Engineer: The target is a PhnB-like domain-containing protein from Alcanivorax: MSEVRLNPYLNFPGNCRDAFDFYAGVLQAEISFLITMGESPMANEVPAESHHHICHVCLEGEGIVLMGSDCPPETYEKPQGTIINVQAETTERAEAIFAALSDGGEIRMPMEETFWAKRFGMCIDRFGVPWMLNCDKPMP

The starting binder is an antibody Fv: VH: QVQLVQSGAEVKKPGASVKVSCKAFGYTFTKYIMHWVRQAPGQGLEWVGWIRPNTGLIRYAQKFQGRVTMTRDTSISTAYMELSRLRSDDTAVYYCARRNIESGALDGSWGQGTMVTVSS VL: DIQMTQSPSSVSASVGDRVTIACQASQYVFFPLNWYQQRPGKAPQLLIYKIFLLHSGVPSRFSGSGSGTDFTLTINSLQPEDFATYYCQQYKRLRYTFGGGTKLEIK

This is the structural model for those sequences.
Amino acid sequence: MSEVRLNPYLNFPGNCRDAFDFYAGVLQAEISFLITMGESPMANEVPAESHHHICHVCLEGEGIVLMGSDCPPETYEKPQGTIINVQAETTERAEAIFAALSDGGEIRMPMEETFWAKRFGMCIDRFGVPWMLNCDKPMP
Amino acid sequence: QVQLVQSGAEVKKPGASVKVSCKAFGYTFTKYIMHWVRQAPGQGLEWVGWIRPNTGLIRYAQKFQGRVTMTRDTSISTAYMELSRLRSDDTAVYYCARRNIESGALDGSWGQGTMVTVSS
Amino acid sequence: DIQMTQSPSSVSASVGDRVTIACQASQYVFFPLNWYQQRPGKAPQLLIYKIFLLHSGVPSRFSGSGSGTDFTLTINSLQPEDFATYYCQQYKRLRYTFGGGTKLEIK
Repeated sequence: MSEVRLNPYLNFPGNCRDAFDFYAGVLQAEISFLITMGESPMANEVPAESHHHICHVCLEGEGIVLMGSDCPPETYEKPQGTIINVQAETTERAEAIFAALSDGGEIRMPMEETFWAKRFGMCIDRFGVPWMLNCDKPMP
Repeated sequence: QVQLVQSGAEVKKPGASVKVSCKAFGYTFTKYIMHWVRQAPGQGLEWVGWIRPNTGLIRYAQKFQGRVTMTRDTSISTAYMELSRLRSDDTAVYYCARRNIESGALDGSWGQGTMVTVSS
Repeated sequence: DIQMTQSPSSVSASVGDRVTIACQASQYVFFPLNWYQQRPGKAPQLLIYKIFLLHSGVPSRFSGSGSGTDFTLTINSLQPEDFATYYCQQYKRLRYTFGGGTKLEIK
């Protein structure tokens, strides 16, 4: 019997491949599966210029599964009200990932200690995706 | 032209260890996952595991967990697979094979194979 | 790990025949289902990836189909070079599993 799994699924207006190449580097994860519109059953239902767009991509790493696709630009909406949380085991790892994600993007809360975390920060990456980094304090 | 060249055949006694090497040519070694697959005489293909050369991240088939160690030396573009506590049913040809990111498959870059014989 | 069961384990056929080889997974497999051909004494070669996509240079007489847990490789009008062993292979979360193989022999 399979267990239920929960993963973020991200939409992009045509640059999903660039975003996932970026995330693979930042998160030290691997693109485990990728299929373009031209390779998919949808090939005859999309214009030829859209055949290179990502129908589905999966990124996998240590404790990481992230998925995404491209959508028609007219249906694209920037993510709002939802933030991807990355839990890091060390402050060094949290700082490195945050610096990489925020590069070319916008820092909403700089990486600092809080009452619950040794390090916490929030940013929007260069693709418009919102992230937070947590390196938790030990429980008493 | 991508080429994977493996070390030569080995004969081992039960309980010993073997370390097989796989040297990569014709591509950026650190960019692609390297898989190890074995085939016992007259039998099918069996996935052993993979290593990601740039980080050393590994993933092993459950059957080999605790007995296999995969490593690499990026300075000489070489991957290694070591299998310990050998038994007669570890007799097989061991292949290295490069993963293609686009297909997700082992599509055309296999080493020539290394025969490992385990006998009393 | 996902178990992959191939059937039949061997099949005898003549040049010109149509042959179908089955592969069944113990769990649902989305798209990462591949087929390999192995000729005697050679390393395996990719034949089909993503269930139905032909690898570069593979003749159109080969086709793949299926979904879920049940997949097939079909060879229309067998040629002498097609007598080989065929393996299905899946991966999930970068864990790879091969089927047991189907040996295709000349009748």

How does it sit?

Analyst: It lies along the target strand running from Glu30 to Ile35. VH gathers around the target's Glu30, while VL covers Phe33 and reaches Glu39 in a helix. Numbering is sequential along each chain. All structures and binding changes here are computed, not measured.

Engineer: VH Arg52 in CDR-H2 and Arg99 in CDR-H3 both form salt bridges with target Glu30 and hydrogen-bond to the nearby backbone. True or false: the VH R52F and R99Y variant binds less tightly than the start.

Analyst: True, far less tightly by prediction, and no reliable binding arrangement emerges. Aromatic rings probably cannot replace the charge pairing, though the blame cannot be divided. The start remains the parent sequence.

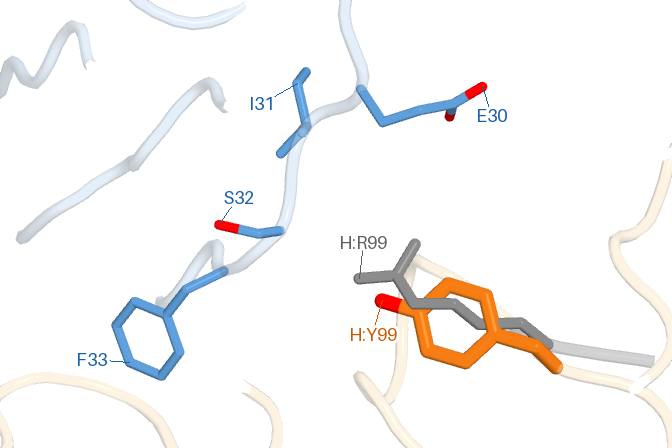
VH R99Y, old side chain gray and new orange, with target Glu30 through Phe33 in blue. Only one of the repeated predictions is pictured each time, with dashes for its possible hydrogen bonds; some don't hold up in repeat predictions, and the text doesn't count them.

Engineer: VH Leu57 in CDR-H2 has no lasting target contact. Characterise the effect of L57R.

Analyst: Favourable: predicted binding improves, and L57R is kept. The arginine rests against target Gln28 and forms a salt bridge with Glu30. Its length and charge seem to suit this acidic patch.

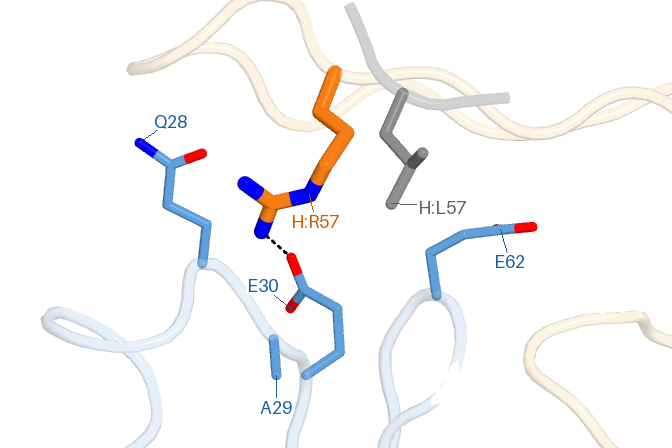
VH L57R beside target Gln28, Glu30 and Glu62.

Engineer: VH Ile33 in CDR-H1 touches target Glu30, while VH Ser103 in CDR-H3 has no regular partner. With I33L and S103T, is binding stronger or weaker?

Analyst: Stronger, as modelled, so both join the parent sequence. The leucine still touches Glu30 and the threonine finds no partner, so the contacts do not explain the gain.

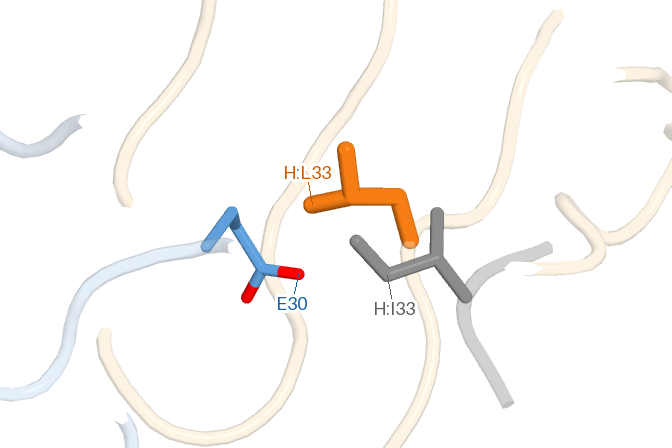
VH I33L beside target Glu30.

Engineer: VH Arg52 holds target Glu30 and the Ala29 backbone, and VL Phe52 in CDR-L2 leans on target Pro41. Say whether VH R52N with VL F52Y hurts or helps.

Analyst: It helps predicted binding, and both carry forward. The asparagine hydrogen-bonds to Glu30, and the tyrosine to the backbone of target Glu39. Glu30 also gains packing from VH Trp50 and a salt bridge from VH Arg57. The smaller asparagine may make room for its neighbours, but either substitution could be responsible.

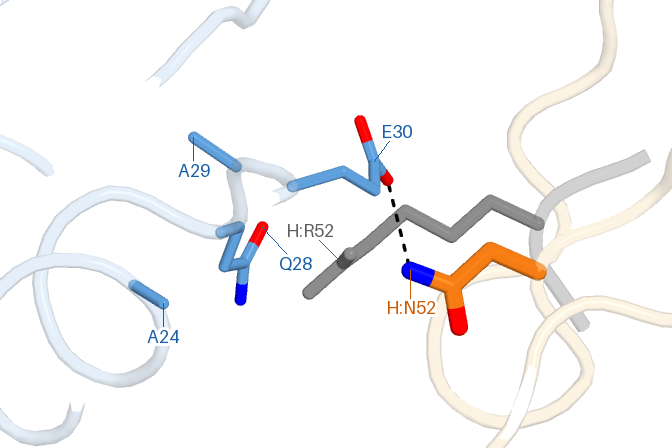
VH R52N beside target Gln28, Ala29 and Glu30.

Engineer: VL Leu53 in CDR-L2 touches target Glu39. VL Arg93 in CDR-L3 lies against target Glu60, near the like-charged Arg5. Do L53N and R93Y render the binder less effective?

Analyst: No, it is predicted to be about equally effective, and neither is kept. The asparagine stays against Glu39 and bonds to its backbone, and VL Tyr49 packs there too. The new tyrosine only grazes Glu60, and VH Arg99 loses its bond to target Ser32. Gains and losses may cancel.

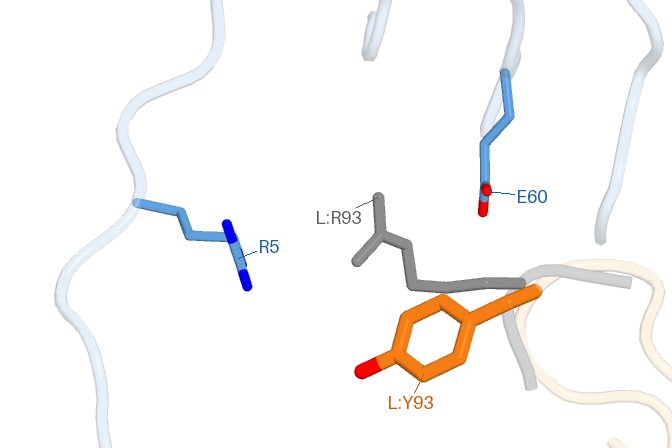
VL R93Y beside target Arg5 and Glu60.

Engineer: VL Tyr52 bonds to the backbone of target Glu39. Rate Y52H as positive, negative or null for affinity.

Analyst: Null is the prediction, so tyrosine stays. Histidine hardly reaches Glu39, which suggests that this hydrogen bond contributes little.

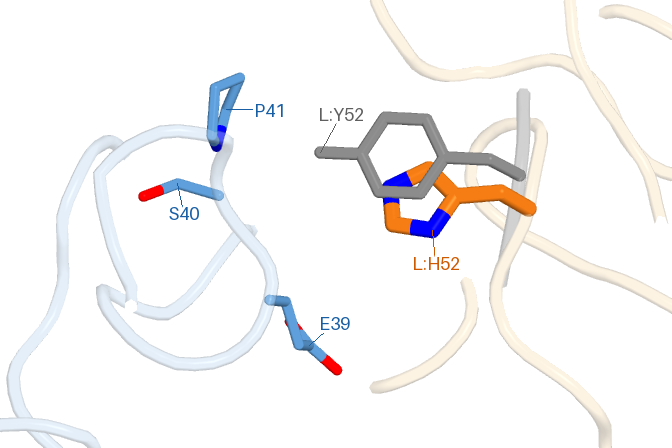
VL Y52H beside target Glu39, Ser40 and Pro41.

Engineer: VH Arg99 hydrogen-bonds to the backbone of target Ile31 and Ser32. True or false: the R99S variant binds less tightly than the parent sequence.

Analyst: True, and the predicted loss is large, so arginine stays. Serine makes no sustained contact, and packing on target Gln28, Phe33 and Gly61 loosens, with VL Tyr91 shifting to Ser32. Serine is probably too short to secure the strand's backbone.

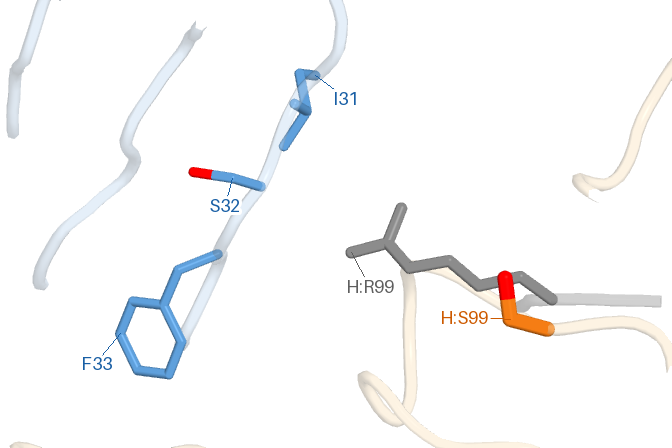
VH R99S beside target Ile31, Ser32 and Phe33.

Engineer: VH Arg57 now pairs with target Glu30 and Glu62 and touches Gly61. VL Arg93 still sits by target Arg5 and Glu60. Characterise VH R57I with VL R93F.

Analyst: Neutral: computed binding is about the same, and the parent sequence stands. Isoleucine just brushes target Gln28, and phenylalanine brushes Arg5 and Glu60. VH Thr55 leaves Gln28, and VH Arg99 loses its bond to target Ser32. Relief of the repulsion from Arg5 might compensate, but the contacts do not explain why so much can go.

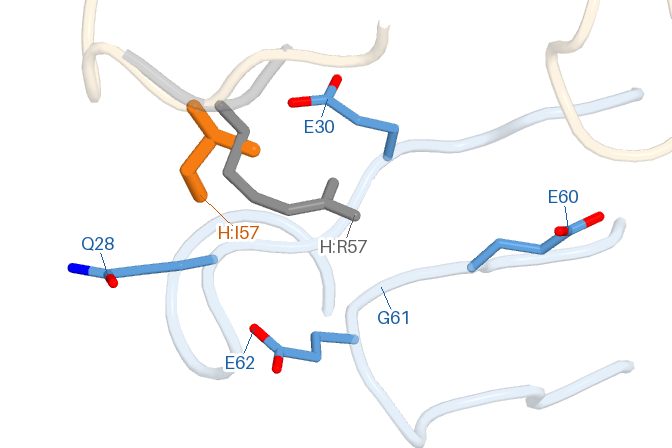
VH R57I beside target Gln28, Glu30, Gly61 and Glu62.

Engineer: VL Lys50 in CDR-L2 forms a salt bridge with target Glu39, bonds to the Leu34 backbone and touches Ile35. Combine K50I with VL R93Q, next to target Glu60: stronger or weaker?

Analyst: Much weaker in the prediction, with no dependable placement on the target. Neither is kept. Isoleucine can make neither of the lysine's polar interactions, and other replacements of Arg93 are tolerated, so K50I is the likelier cause, although it is not isolated.

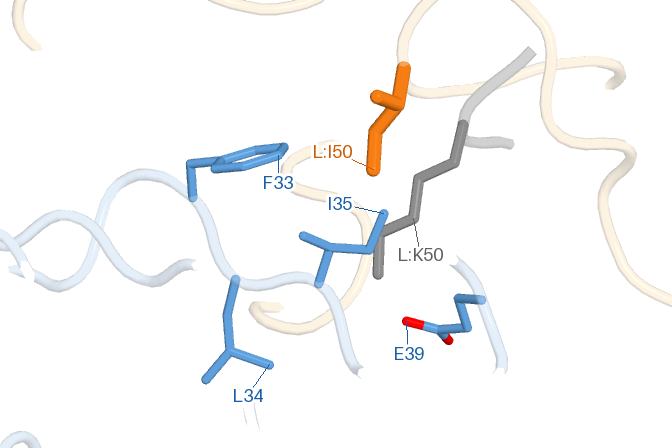
VL K50I beside target Phe33, Leu34, Ile35 and Glu39.

Engineer: VL Phe31 in CDR-L1 nestles against target Phe33, Ile35 and Pro41. Does F31Y hurt or help?

Analyst: Neither, as modelled, so phenylalanine stays. Tyrosine covers the same hydrophobic patch, where the ring presumably does the work and the hydroxyl adds little.

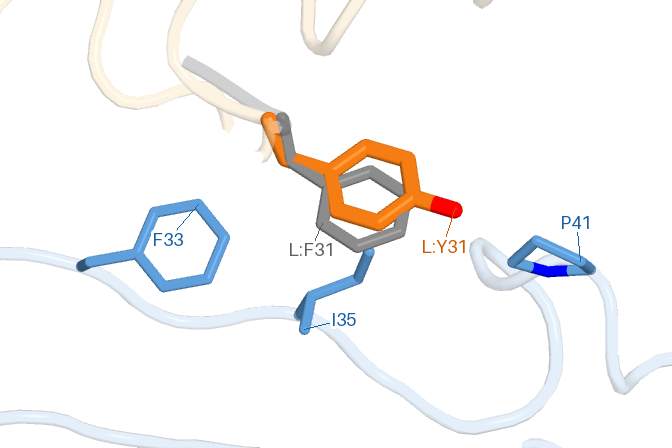
VL F31Y beside target Phe33, Ile35 and Pro41.

Engineer: In CDR-L3, VL Tyr91 touches target Phe33, and VL Leu94 touches target Glu30 and Ser32. Do Y91N and L94I make the binder less effective?

Analyst: No, expected binding is about equal, and the parent sequence is unchanged. Isoleucine keeps the leucine's contacts, asparagine only skims Ser32, and VL Lys50 slips off target Ile35. The ring at VL position 91 appears dispensable.

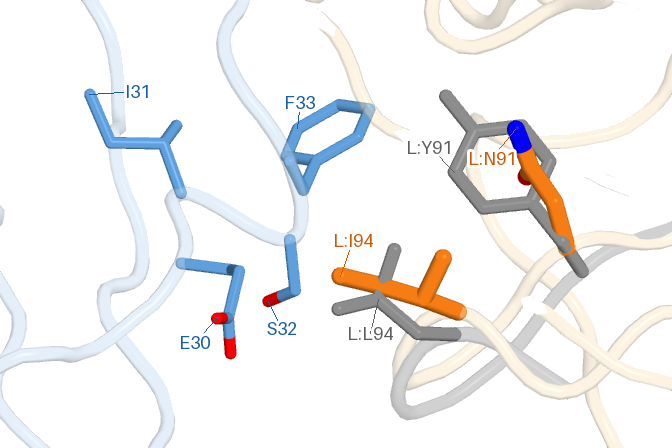
VL Y91N and L94I beside target Glu30 through Phe33.

Engineer: VL Pro32 in CDR-L1 rests on target Phe33, as does VL Tyr91. Rate P32A with Y91N as positive, negative or null.

Analyst: Positive for predicted affinity, and both are adopted. Alanine keeps the Phe33 contact, asparagine scarcely meets target Ser32, and VL Phe30 now settles on Phe33. Removing proline may let the loop fit more closely, but P32A never appears alone and could depend on Y91N.

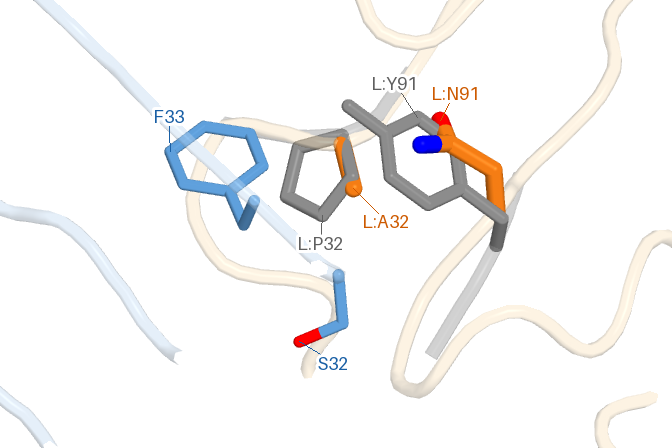
VL P32A and Y91N beside target Ser32 and Phe33.

Engineer: VL Arg93 now has a salt bridge with target Glu60, while remaining near Arg5. True or false: R93T loosens binding.

Analyst: False; predicted binding is roughly equal, and arginine stays. Threonine makes only glancing contact with Glu60. In VH, Asn52 gains packing on target Glu30 as Leu33 loses it, and Arg57 trades its Glu30 salt bridge for contacts with target Gln28. Losing both an attraction and a repulsion may even out.

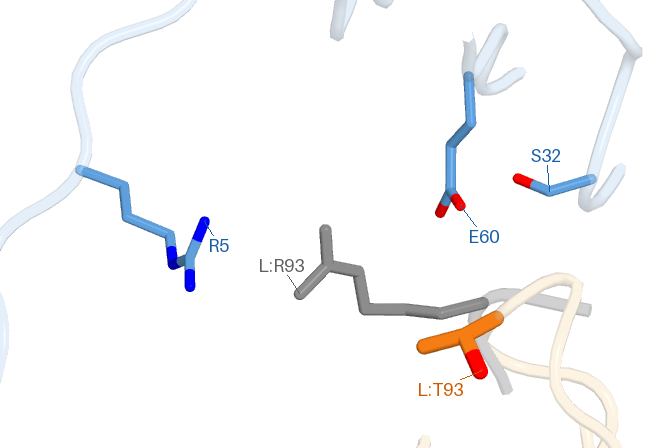
VL R93T beside target Arg5, Ser32 and Glu60.

Engineer: Characterise VL R93G, which removes that same side chain from beside target Arg5 and Glu60.

Analyst: Neutral by prediction, and it is not adopted. Glycine has only faint contact with target Ser32 and Glu60, so the arginine seems to offer little net benefit.

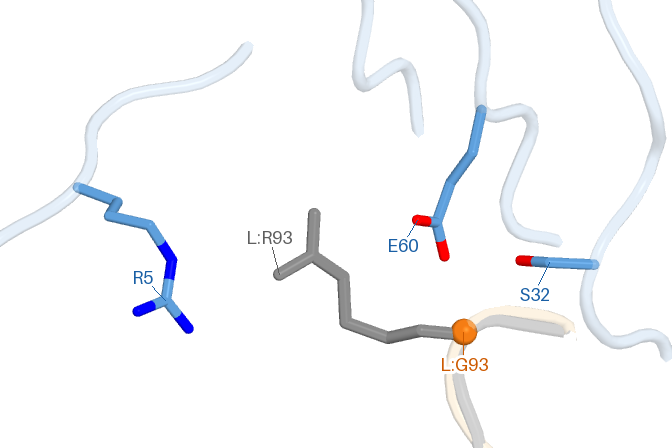
VL R93G beside target Arg5, Ser32 and Glu60.

Engineer: VH Arg57 bridges target Glu30 and Glu62 and touches Gly61. VL Tyr49, in the framework, grazes target Glu39. With VH R57Y and VL Y49H, is binding stronger or weaker?

Analyst: Weaker, as computed, so neither is kept. The new tyrosine only brushes target Gln28, histidine still grazes Glu39, and VH Trp50 comes away from Glu30. The lost salt bridges may matter, but the R57I variant tolerates their loss, so tyrosine's bulk or Y49H could contribute.

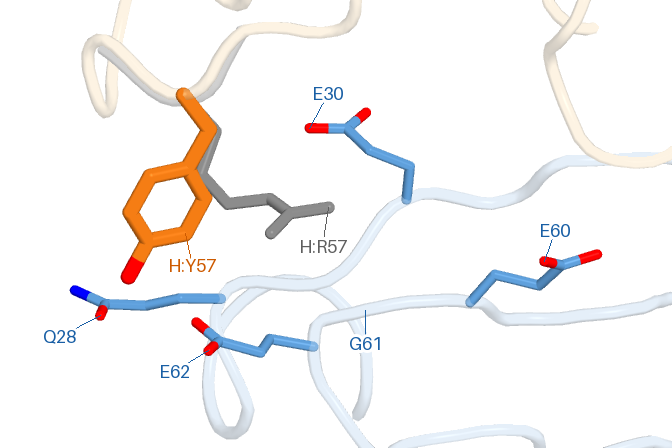
VH R57Y beside target Gln28, Glu30, Gly61 and Glu62.

Engineer: Which design ranks best overall?

Analyst: The one carrying VH I33L, R52N, L57R and S103T with VL P32A, F52Y and Y91N: VH: QVQLVQSGAEVKKPGASVKVSCKAFGYTFTKYLMHWVRQAPGQGLEWVGWINPNTGRIRYAQKFQGRVTMTRDTSISTAYMELSRLRSDDTAVYYCARRNIETGALDGSWGQGTMVTVSS VL: DIQMTQSPSSVSASVGDRVTIACQASQYVFFALNWYQQRPGKAPQLLIYKIYLLHSGVPSRFSGSGSGTDFTLTINSLQPEDFATYYCQQNKRLRYTFGGGTKLEIK

It is predicted to bind far better than the start, with a confidently modelled interface.

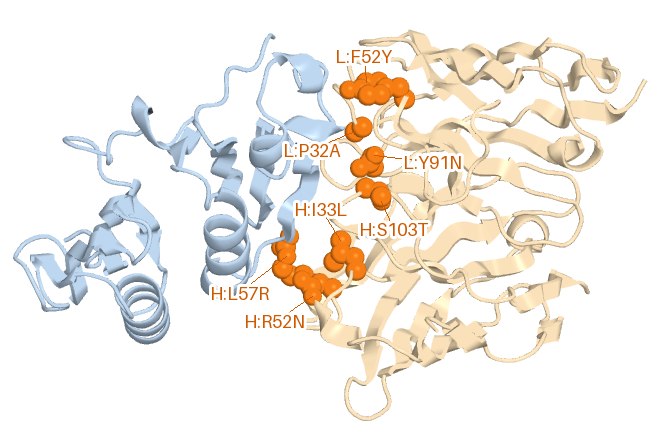
The final complex, target pale blue and binder pale orange, with side chains that differ from the start as orange spheres.

Engineer: What does this target want from a binder?

Analyst: The predictions favour long, positively charged hydrogen-bond donors along the exposed strand: VH Arg99 at the backbone of target Ile31 and Ser32, and probably VL Lys50 at target Leu34 and Glu39. Around target Glu30 and Glu62, they favour VH Arg57 alongside a small polar Asn52, with packing from VH Leu33 and Trp50. Target Phe33 suits aromatic rings at VL positions 30 and 31, next to a small residue at 32. VL position 93 accepts varied side chains. Avoid shortening VH Arg99, and be wary of aromatic replacements at VH positions 52, 57 and 99 or a hydrophobic one at VL position 50, although those warnings rest on paired substitutions.